Mutating an antibody Fv against a Pcc1-like KEOPS subunit

The target was a Pcc1-like subunit from Methanobacteriaceae, part of the tRNA-modifying KEOPS complex. The site combined a largely polar helical surface with neighbouring strands that mixed charged and hydrophobic side chains.

Target sequence: MDNKNILKNIETIFEVEFNSENHAQIIYNSIKPELSFSRNDRSTTTIQLKNKSIIIEINSKDVVSLRASINSYVRWINLSMEILKI

Starting antibody Fv: VH: QVQLVQSGAEVKKPGASVKVSCKGSGYTFTYNYMHWVRQAPGQRLEWIGEIYPPKGITKYNQKFKGRVTLTVDISASTAYMELSSLRSEDTAVYYCARGSPDGILNIWGQGTLVTVSS VL: DVVMTQSPLSLPVTPGEPASISCRSSQSVQESKYFKYLNWYLQKPGQSPQLLIYGASDRASGVPDRFSGSGSGTDFTLKISRVEAEDVGVYYCMQGLQTPHTFGQGTKVEIK

Residues are numbered sequentially along each chain, without an antibody numbering scheme. All structures and binding changes here were computed, and none was measured.

In the starting model, the heavy chain covered the target helix around Gln25, Tyr28 and Asn29. The light chain reached target Lys32 and lay across the strands, from Glu11 and Ile13 over to Lys50. Each variant was compared with the best design so far, called the parent sequence.

Heavy Y52Q was predicted to bind worse than the starting design. Tyr52 in CDR-H2 had rested against target Asn29, and with glutamine there the antibody could not be placed reliably. A flat ring probably supported the target's amide better than a flexible polar chain, though there were no new contacts to check this against.

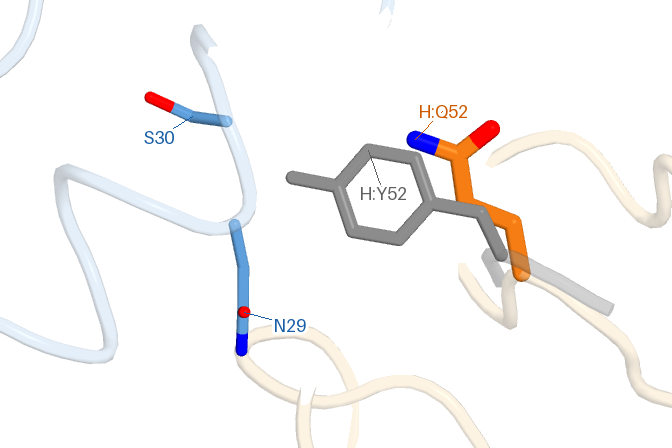
Heavy Y52Q is shown with the old side chain in gray, the new one in orange, and target Asn29 and Ser30 in blue. Only one of the repeated predictions is pictured each time, with dashes for its possible hydrogen bonds; the text counts only contacts that most of the models share.

Light D58W was predicted to be advantageous and became the parent sequence. Asp58 in CDR-L2 had formed a salt bridge with target Lys50, whereas tryptophan lay against both Lys50 and Gln48. Covering these long side chains with a broad ring may have been worth more than an exposed charge pair. The heavy chain also shifted: its Thr28 reached target Ile26 and its Arg98 bonded to target Gln25, while its Tyr31 and Gly99 lost hydrogen bonds.

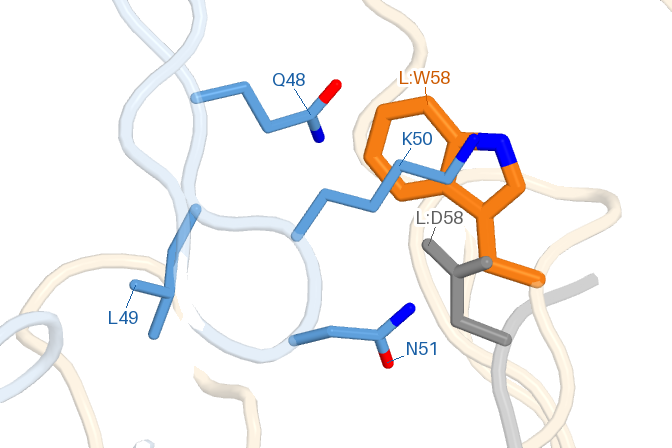
Light D58W is shown with target Gln48, Leu49, Lys50 and Asn51.

Heavy S100T with light K36M and T99L was superior by the score, and all three were carried forward. Heavy Thr100 kept serine's contact with target Tyr28 and extended it to Gln25, plausibly through the extra methyl group. Light Met36 retained a backbone hydrogen bond to target Gln48, and light position 99 had no lasting contact either way. Heavy Asn32 and Asn106 took over from Arg98 in bonding to target Gln25, and heavy Gly99 regained its bond to target Asn29. Threonine offered the most visible explanation, but it was not tested alone.

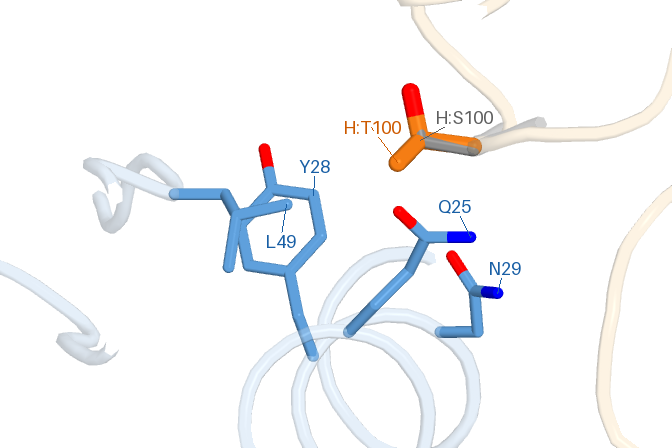
Heavy S100T is shown with target Gln25, Tyr28, Asn29 and Leu49.

The combination of heavy R98Y, heavy D102S and light F35H was predicted to bind far worse. In the parent sequence, heavy Asp102 hydrogen-bonded to target Tyr28, heavy Arg98 only grazed the helix, and light Phe35 spread over target Thr46, Ile47, Gln48, Ile55 and Glu57. The variant gave no dependable complex. Disturbing the helix and strand contacts together may have been too much.

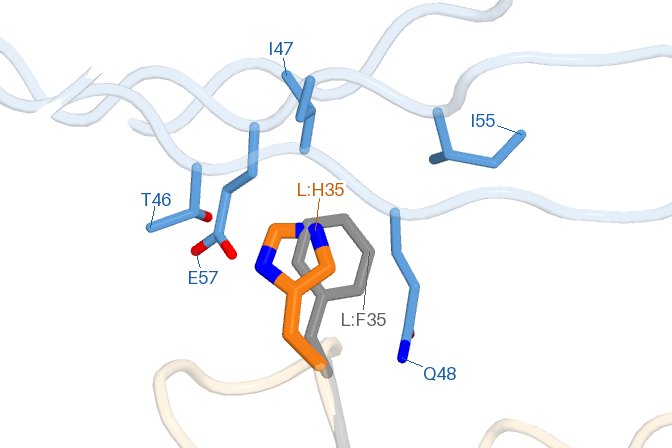
Light F35H is overlaid on the parent pose beside target Thr46, Ile47, Gln48, Ile55 and Glu57.

Heavy T100S with light E31K and W58D was far inferior by the score. Heavy Ser100 only brushed the helix, and light Asp58 traded the ring's packing for the old salt bridge. Light Lys31 still touched target Thr46 but lost glutamate's salt bridge to target Lys32, which now paired with heavy Asp102. Undoing two earlier mutations while bringing like charges together probably added up, although the shares were unknown.

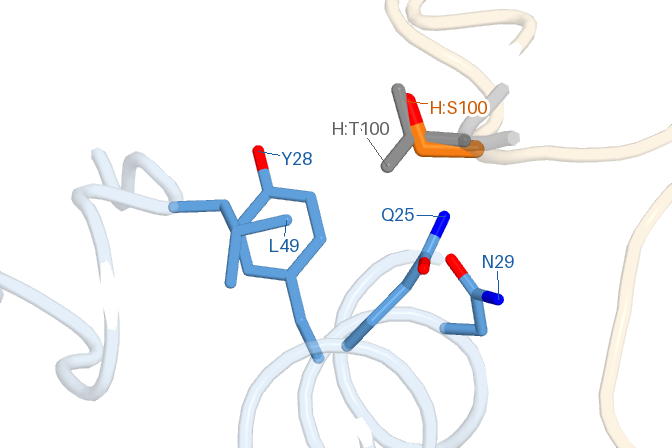
Heavy T100S is shown with target Gln25, Tyr28, Asn29 and Leu49.

Light R59Y left predicted binding about the same and was not kept. Both arginine and tyrosine merely skimmed target Asn51, so a ring at this edge of CDR-L2 apparently had little to cover.

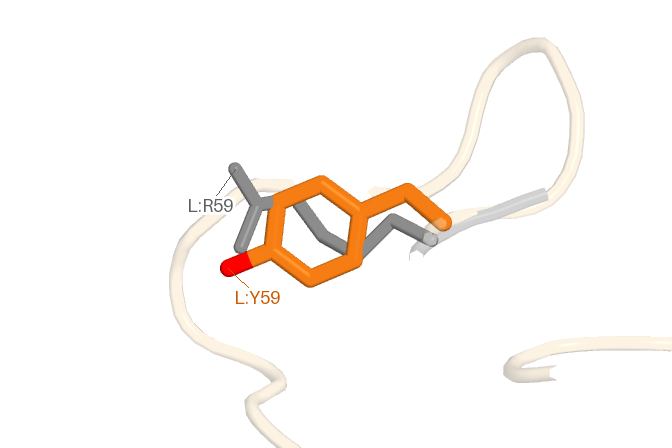
Light R59Y is shown with no target residue near enough to draw.

Heavy T30A was predicted to bind better and joined the parent sequence. Neither threonine nor alanine at this CDR-H1 position made a persistent target contact, so the contacts did not explain the gain. An effect on the loop's shape was possible but unproven.

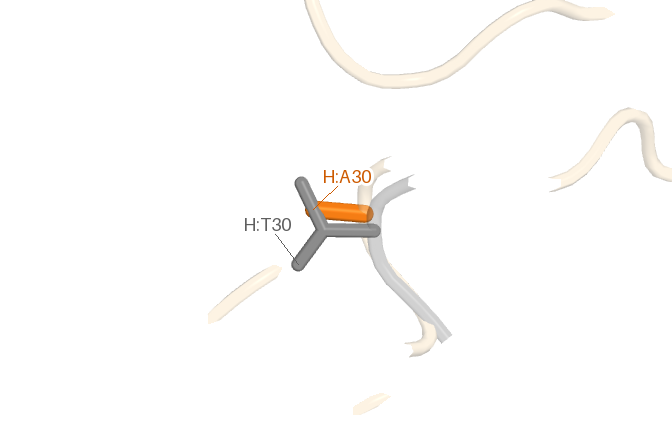
Heavy T30A is shown with no target residue in drawing range.

Light F35N was predicted to be tolerated, without a gain, so phenylalanine stayed. Its broad packing across the strands gave way to a hydrogen bond with the backbone of target Ile47. Light Tyr34 lost target Glu11 and light Trp58 lost target Gln48, while heavy Ile104 settled against target Leu49. An amide can satisfy exposed backbone groups on a strand, which may have offset the missing ring.

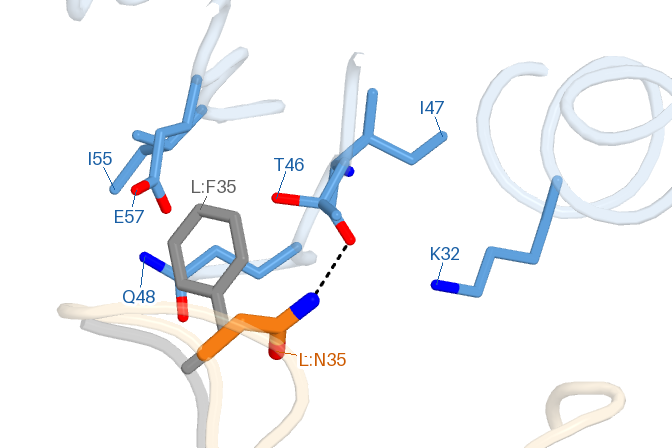
Light F35N is shown with target Lys32, Thr46, Ile47, Gln48, Ile55 and Glu57.

With heavy T28Y, the score was essentially unchanged and the parent sequence stood. Threonine had touched target Ile26, while tyrosine also reached target Asn22 and hydrogen-bonded to His23. Neighbouring heavy Tyr27 picked up target Ile26, Leu84 and Ile86. The contacts did not reveal why this wider footprint brought no benefit.

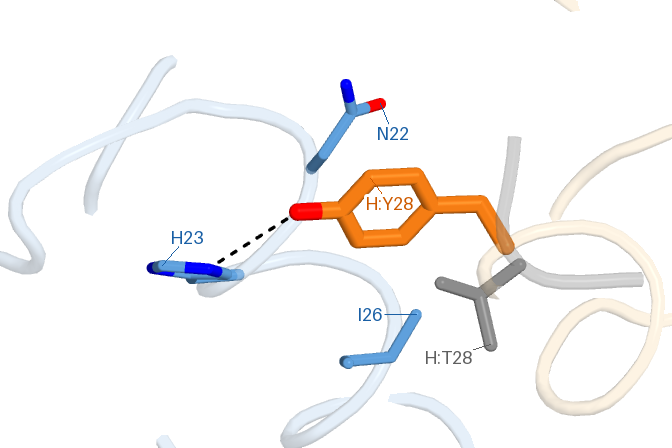
Heavy T28Y is shown with target Asn22, His23 and Ile26.

Together, heavy Y31F, D102V and I104D were predicted to be damaging. Heavy Phe31 preserved tyrosine's contacts with target Ile26, Leu84 and Asn29. Heavy Val102, however, could not hydrogen-bond to target Tyr28, and heavy Asp104 put a charge where isoleucine had grazed target Leu49. The salt bridge from heavy Lys55 to target Glu34 also disappeared, as did the bond from heavy Gly99 to target Asn29. The two CDR-H3 mutations seemed the likelier causes, though neither was isolated.

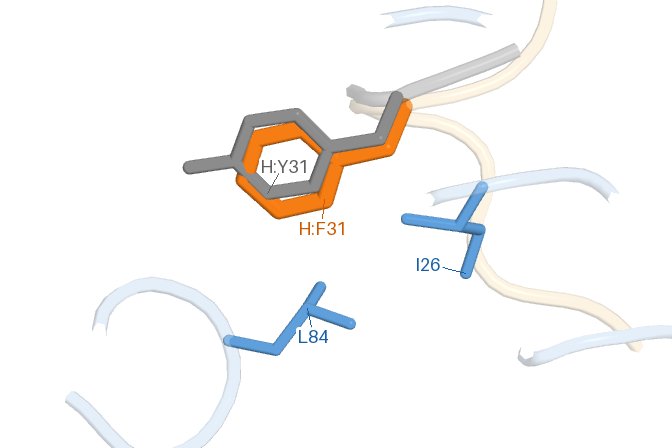
Heavy Y31F is shown with target Ile26 and Leu84.

Heavy Y33S was inferior by the score. The CDR-H1 tyrosine had pressed against target Asn29, which the much shorter serine scarcely reached. Along with the result at heavy Tyr52, this suggested that the asparagine was best flanked by large rings.

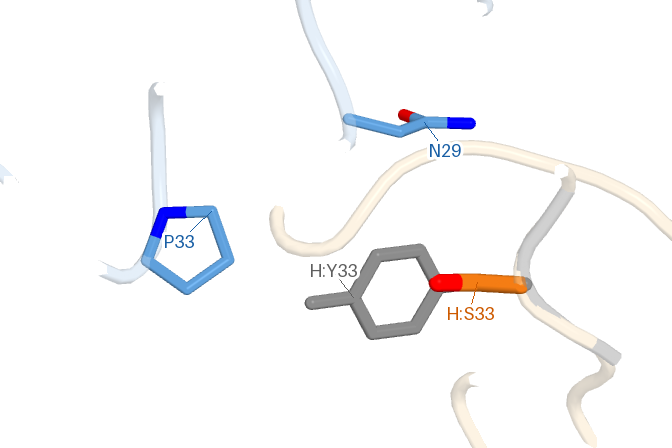
Heavy Y33S is shown with target Asn29 and Pro33.

Light Y34H scored about level with the parent sequence and was not adopted. Tyrosine had hydrogen-bonded to target Glu11 and lain across Glu11, Ile13 and Glu57, whereas histidine kept only Ile13. Heavy Ile104 meanwhile gained target Leu49. That contact may have compensated, or the exposed hydrogen bond may have been worth little.

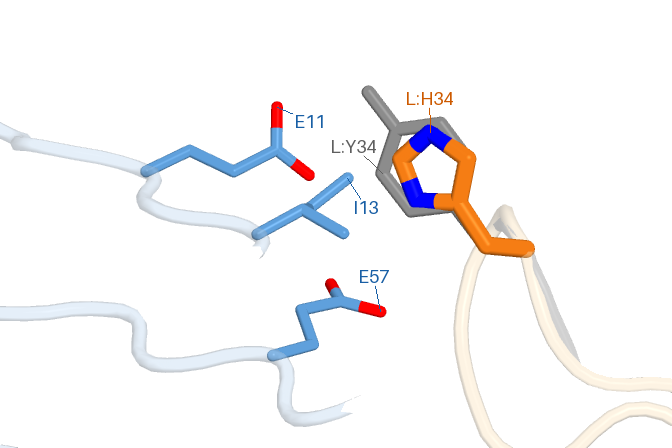
Light Y34H is shown with target Glu11, Ile13 and Glu57.

Heavy N32E with light Y37V and W58Y was predicted to be tolerated but no better, leaving the parent sequence in place. Heavy Glu32 kept the bond to target Gln25 and added one to Asn29, while light Val37 lost tyrosine's hold on target Lys32. Light Tyr58 covered target Gln48 and Lys50 as tryptophan had, and also hydrogen-bonded to Gln48. Gains and losses may have cancelled, or each may have been small.

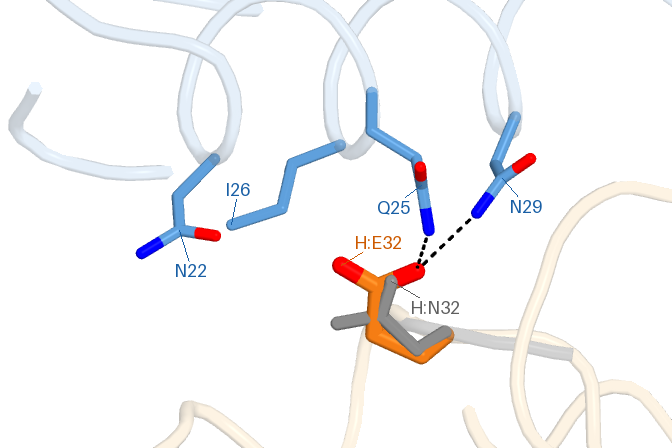
Heavy N32E is shown with target Asn22, Gln25, Ile26 and Asn29.

A variant carrying heavy N32L, R98T and D102M was predicted to bind far worse, and its placement on the target was unreliable. Leucine and methionine could not supply the side-chain hydrogen bonds that heavy Asn32 and Asp102 had made to target Gln25 and Tyr28, while heavy Arg98 had been only marginally in contact. Hydrophobic replacements probably suited this polar stretch of helix poorly.

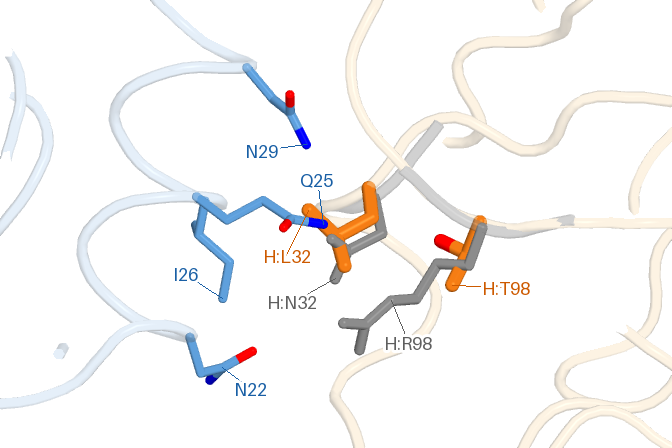
Heavy N32L and R98T are overlaid on the parent pose beside target Asn22, Gln25, Ile26 and Asn29.

Heavy D102Y with light Y34V and G55V was predicted to be severely damaging. No trustworthy complex emerged, so only the old contacts offered clues. A bulky ring replaced the aspartate bonded to target Tyr28, the light-chain ring over target Glu11 and Ile13 was removed, and valine added bulk where glycine had just reached target Gln48. Crowding or altered loop shapes could have been responsible.

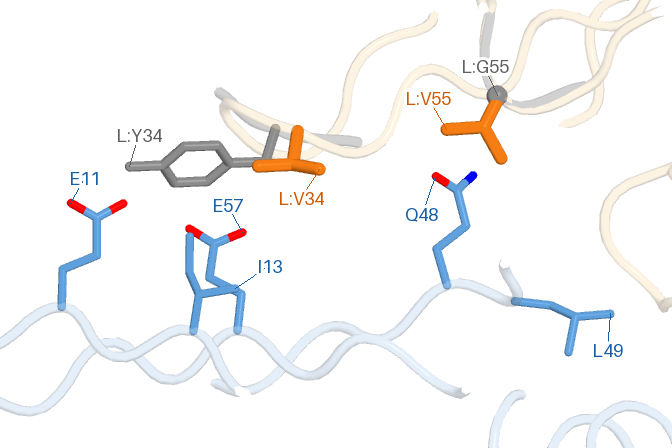
Light Y34V and G55V are overlaid on the parent pose beside target Glu11, Ile13, Gln48, Leu49 and Glu57.

Light M36K, a return to the starting residue, made no appreciable difference to the score, and methionine stayed. Both residues bonded to target Gln48 through their backbone, which probably explained the indifference to side chain. The earlier three-mutation gain therefore more likely came from heavy S100T, light T99L or both.

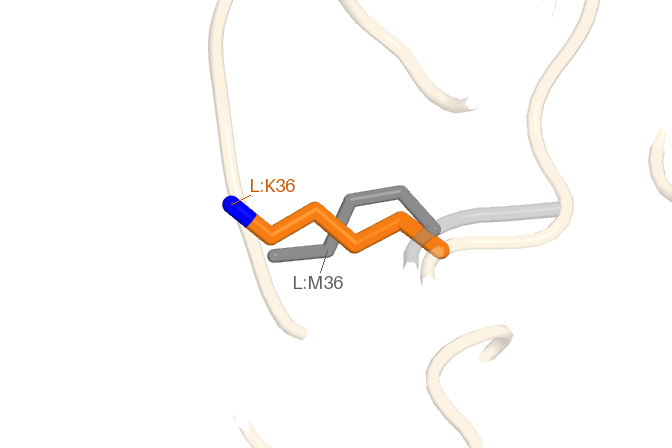
Light M36K is shown without any target residue drawn.

On its own, heavy R98T was predicted to be neutral and was not retained. Arginine's glancing contacts with target Asn22 and Gln25 vanished, while heavy Thr28 bonded to target Asn22 and heavy Asn32 to target Asn29. The large loss in the earlier variant containing R98T thus pointed to heavy N32L, heavy D102M or the combination.

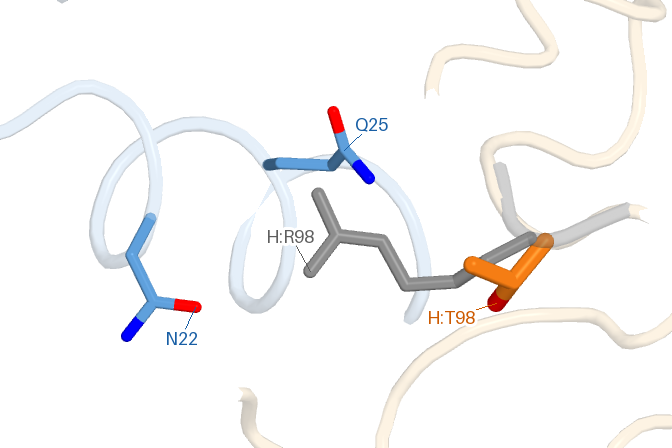
Heavy R98T is shown with target Asn22 and Gln25.

Light Y54L was neither superior nor inferior by the score, so the parent sequence remained. This framework tyrosine had leaned on target Lys50 and hydrogen-bonded to Asn51, and leucine hardly touched either. New bonds from the backbone of light Arg59 to target Asn51 and from light Ser61 to target Glu21 may have made up the difference.

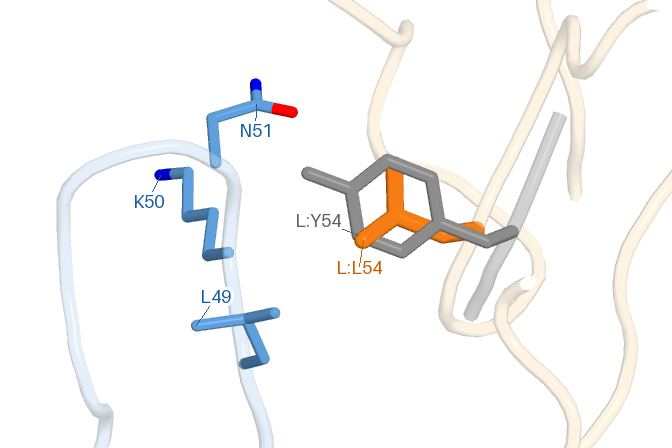
Light Y54L is shown with target Leu49, Lys50 and Asn51.

The best design overall carried heavy T30A and S100T with light K36M, D58W and T99L. It was predicted to bind far better than the starting antibody, with moderate confidence in the modelled interface.

Final sequence: VH: QVQLVQSGAEVKKPGASVKVSCKGSGYTFAYNYMHWVRQAPGQRLEWIGEIYPPKGITKYNQKFKGRVTLTVDISASTAYMELSSLRSEDTAVYYCARGTPDGILNIWGQGTLVTVSS VL: DVVMTQSPLSLPVTPGEPASISCRSSQSVQESKYFMYLNWYLQKPGQSPQLLIYGASWRASGVPDRFSGSGSGTDFTLKISRVEAEDVGVYYCMQGLQLPHTFGQGTKVEIK

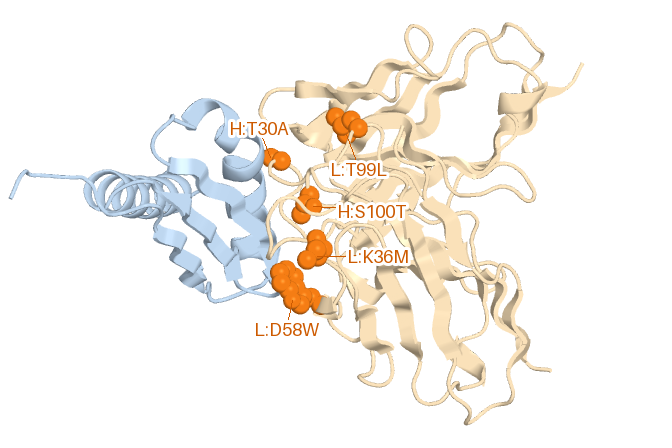
The final complex is shown with the target in pale blue, the binder in pale orange, and side chains that differ from the start as orange spheres.

On the target helix, the predictions favored aromatic rings at heavy Tyr33 and Tyr52 around target Asn29, since a smaller polar residue at either scored worse. They also favored designs with hydrogen-bonding side chains facing target Gln25 and Tyr28: asparagine or glutamate at heavy position 32 and aspartate at heavy 102, with a compact threonine at heavy 100. Every variant that replaced heavy Asp102 was inferior, though each carried other mutations too.

On the strands, the clearest predicted preference was for a ring at light position 58 over target Gln48 and Lys50, either tryptophan or possibly tyrosine. Light Tyr34, Phe35 and Tyr54 made extensive contacts, yet each accepted a replacement, and light position 36 seemed to need only its backbone. Away from direct contact, alanine was favored over threonine at heavy position 30 for reasons that remained unclear.

The combined variants argued, more tentatively, against a positive charge in place of light Glu31 near target Lys32, a negative charge at heavy position 104 near target Leu49, and hydrophobic replacements for the helix's polar partners. Adding rings at the rim, at heavy position 28 or light 59, brought no predicted benefit.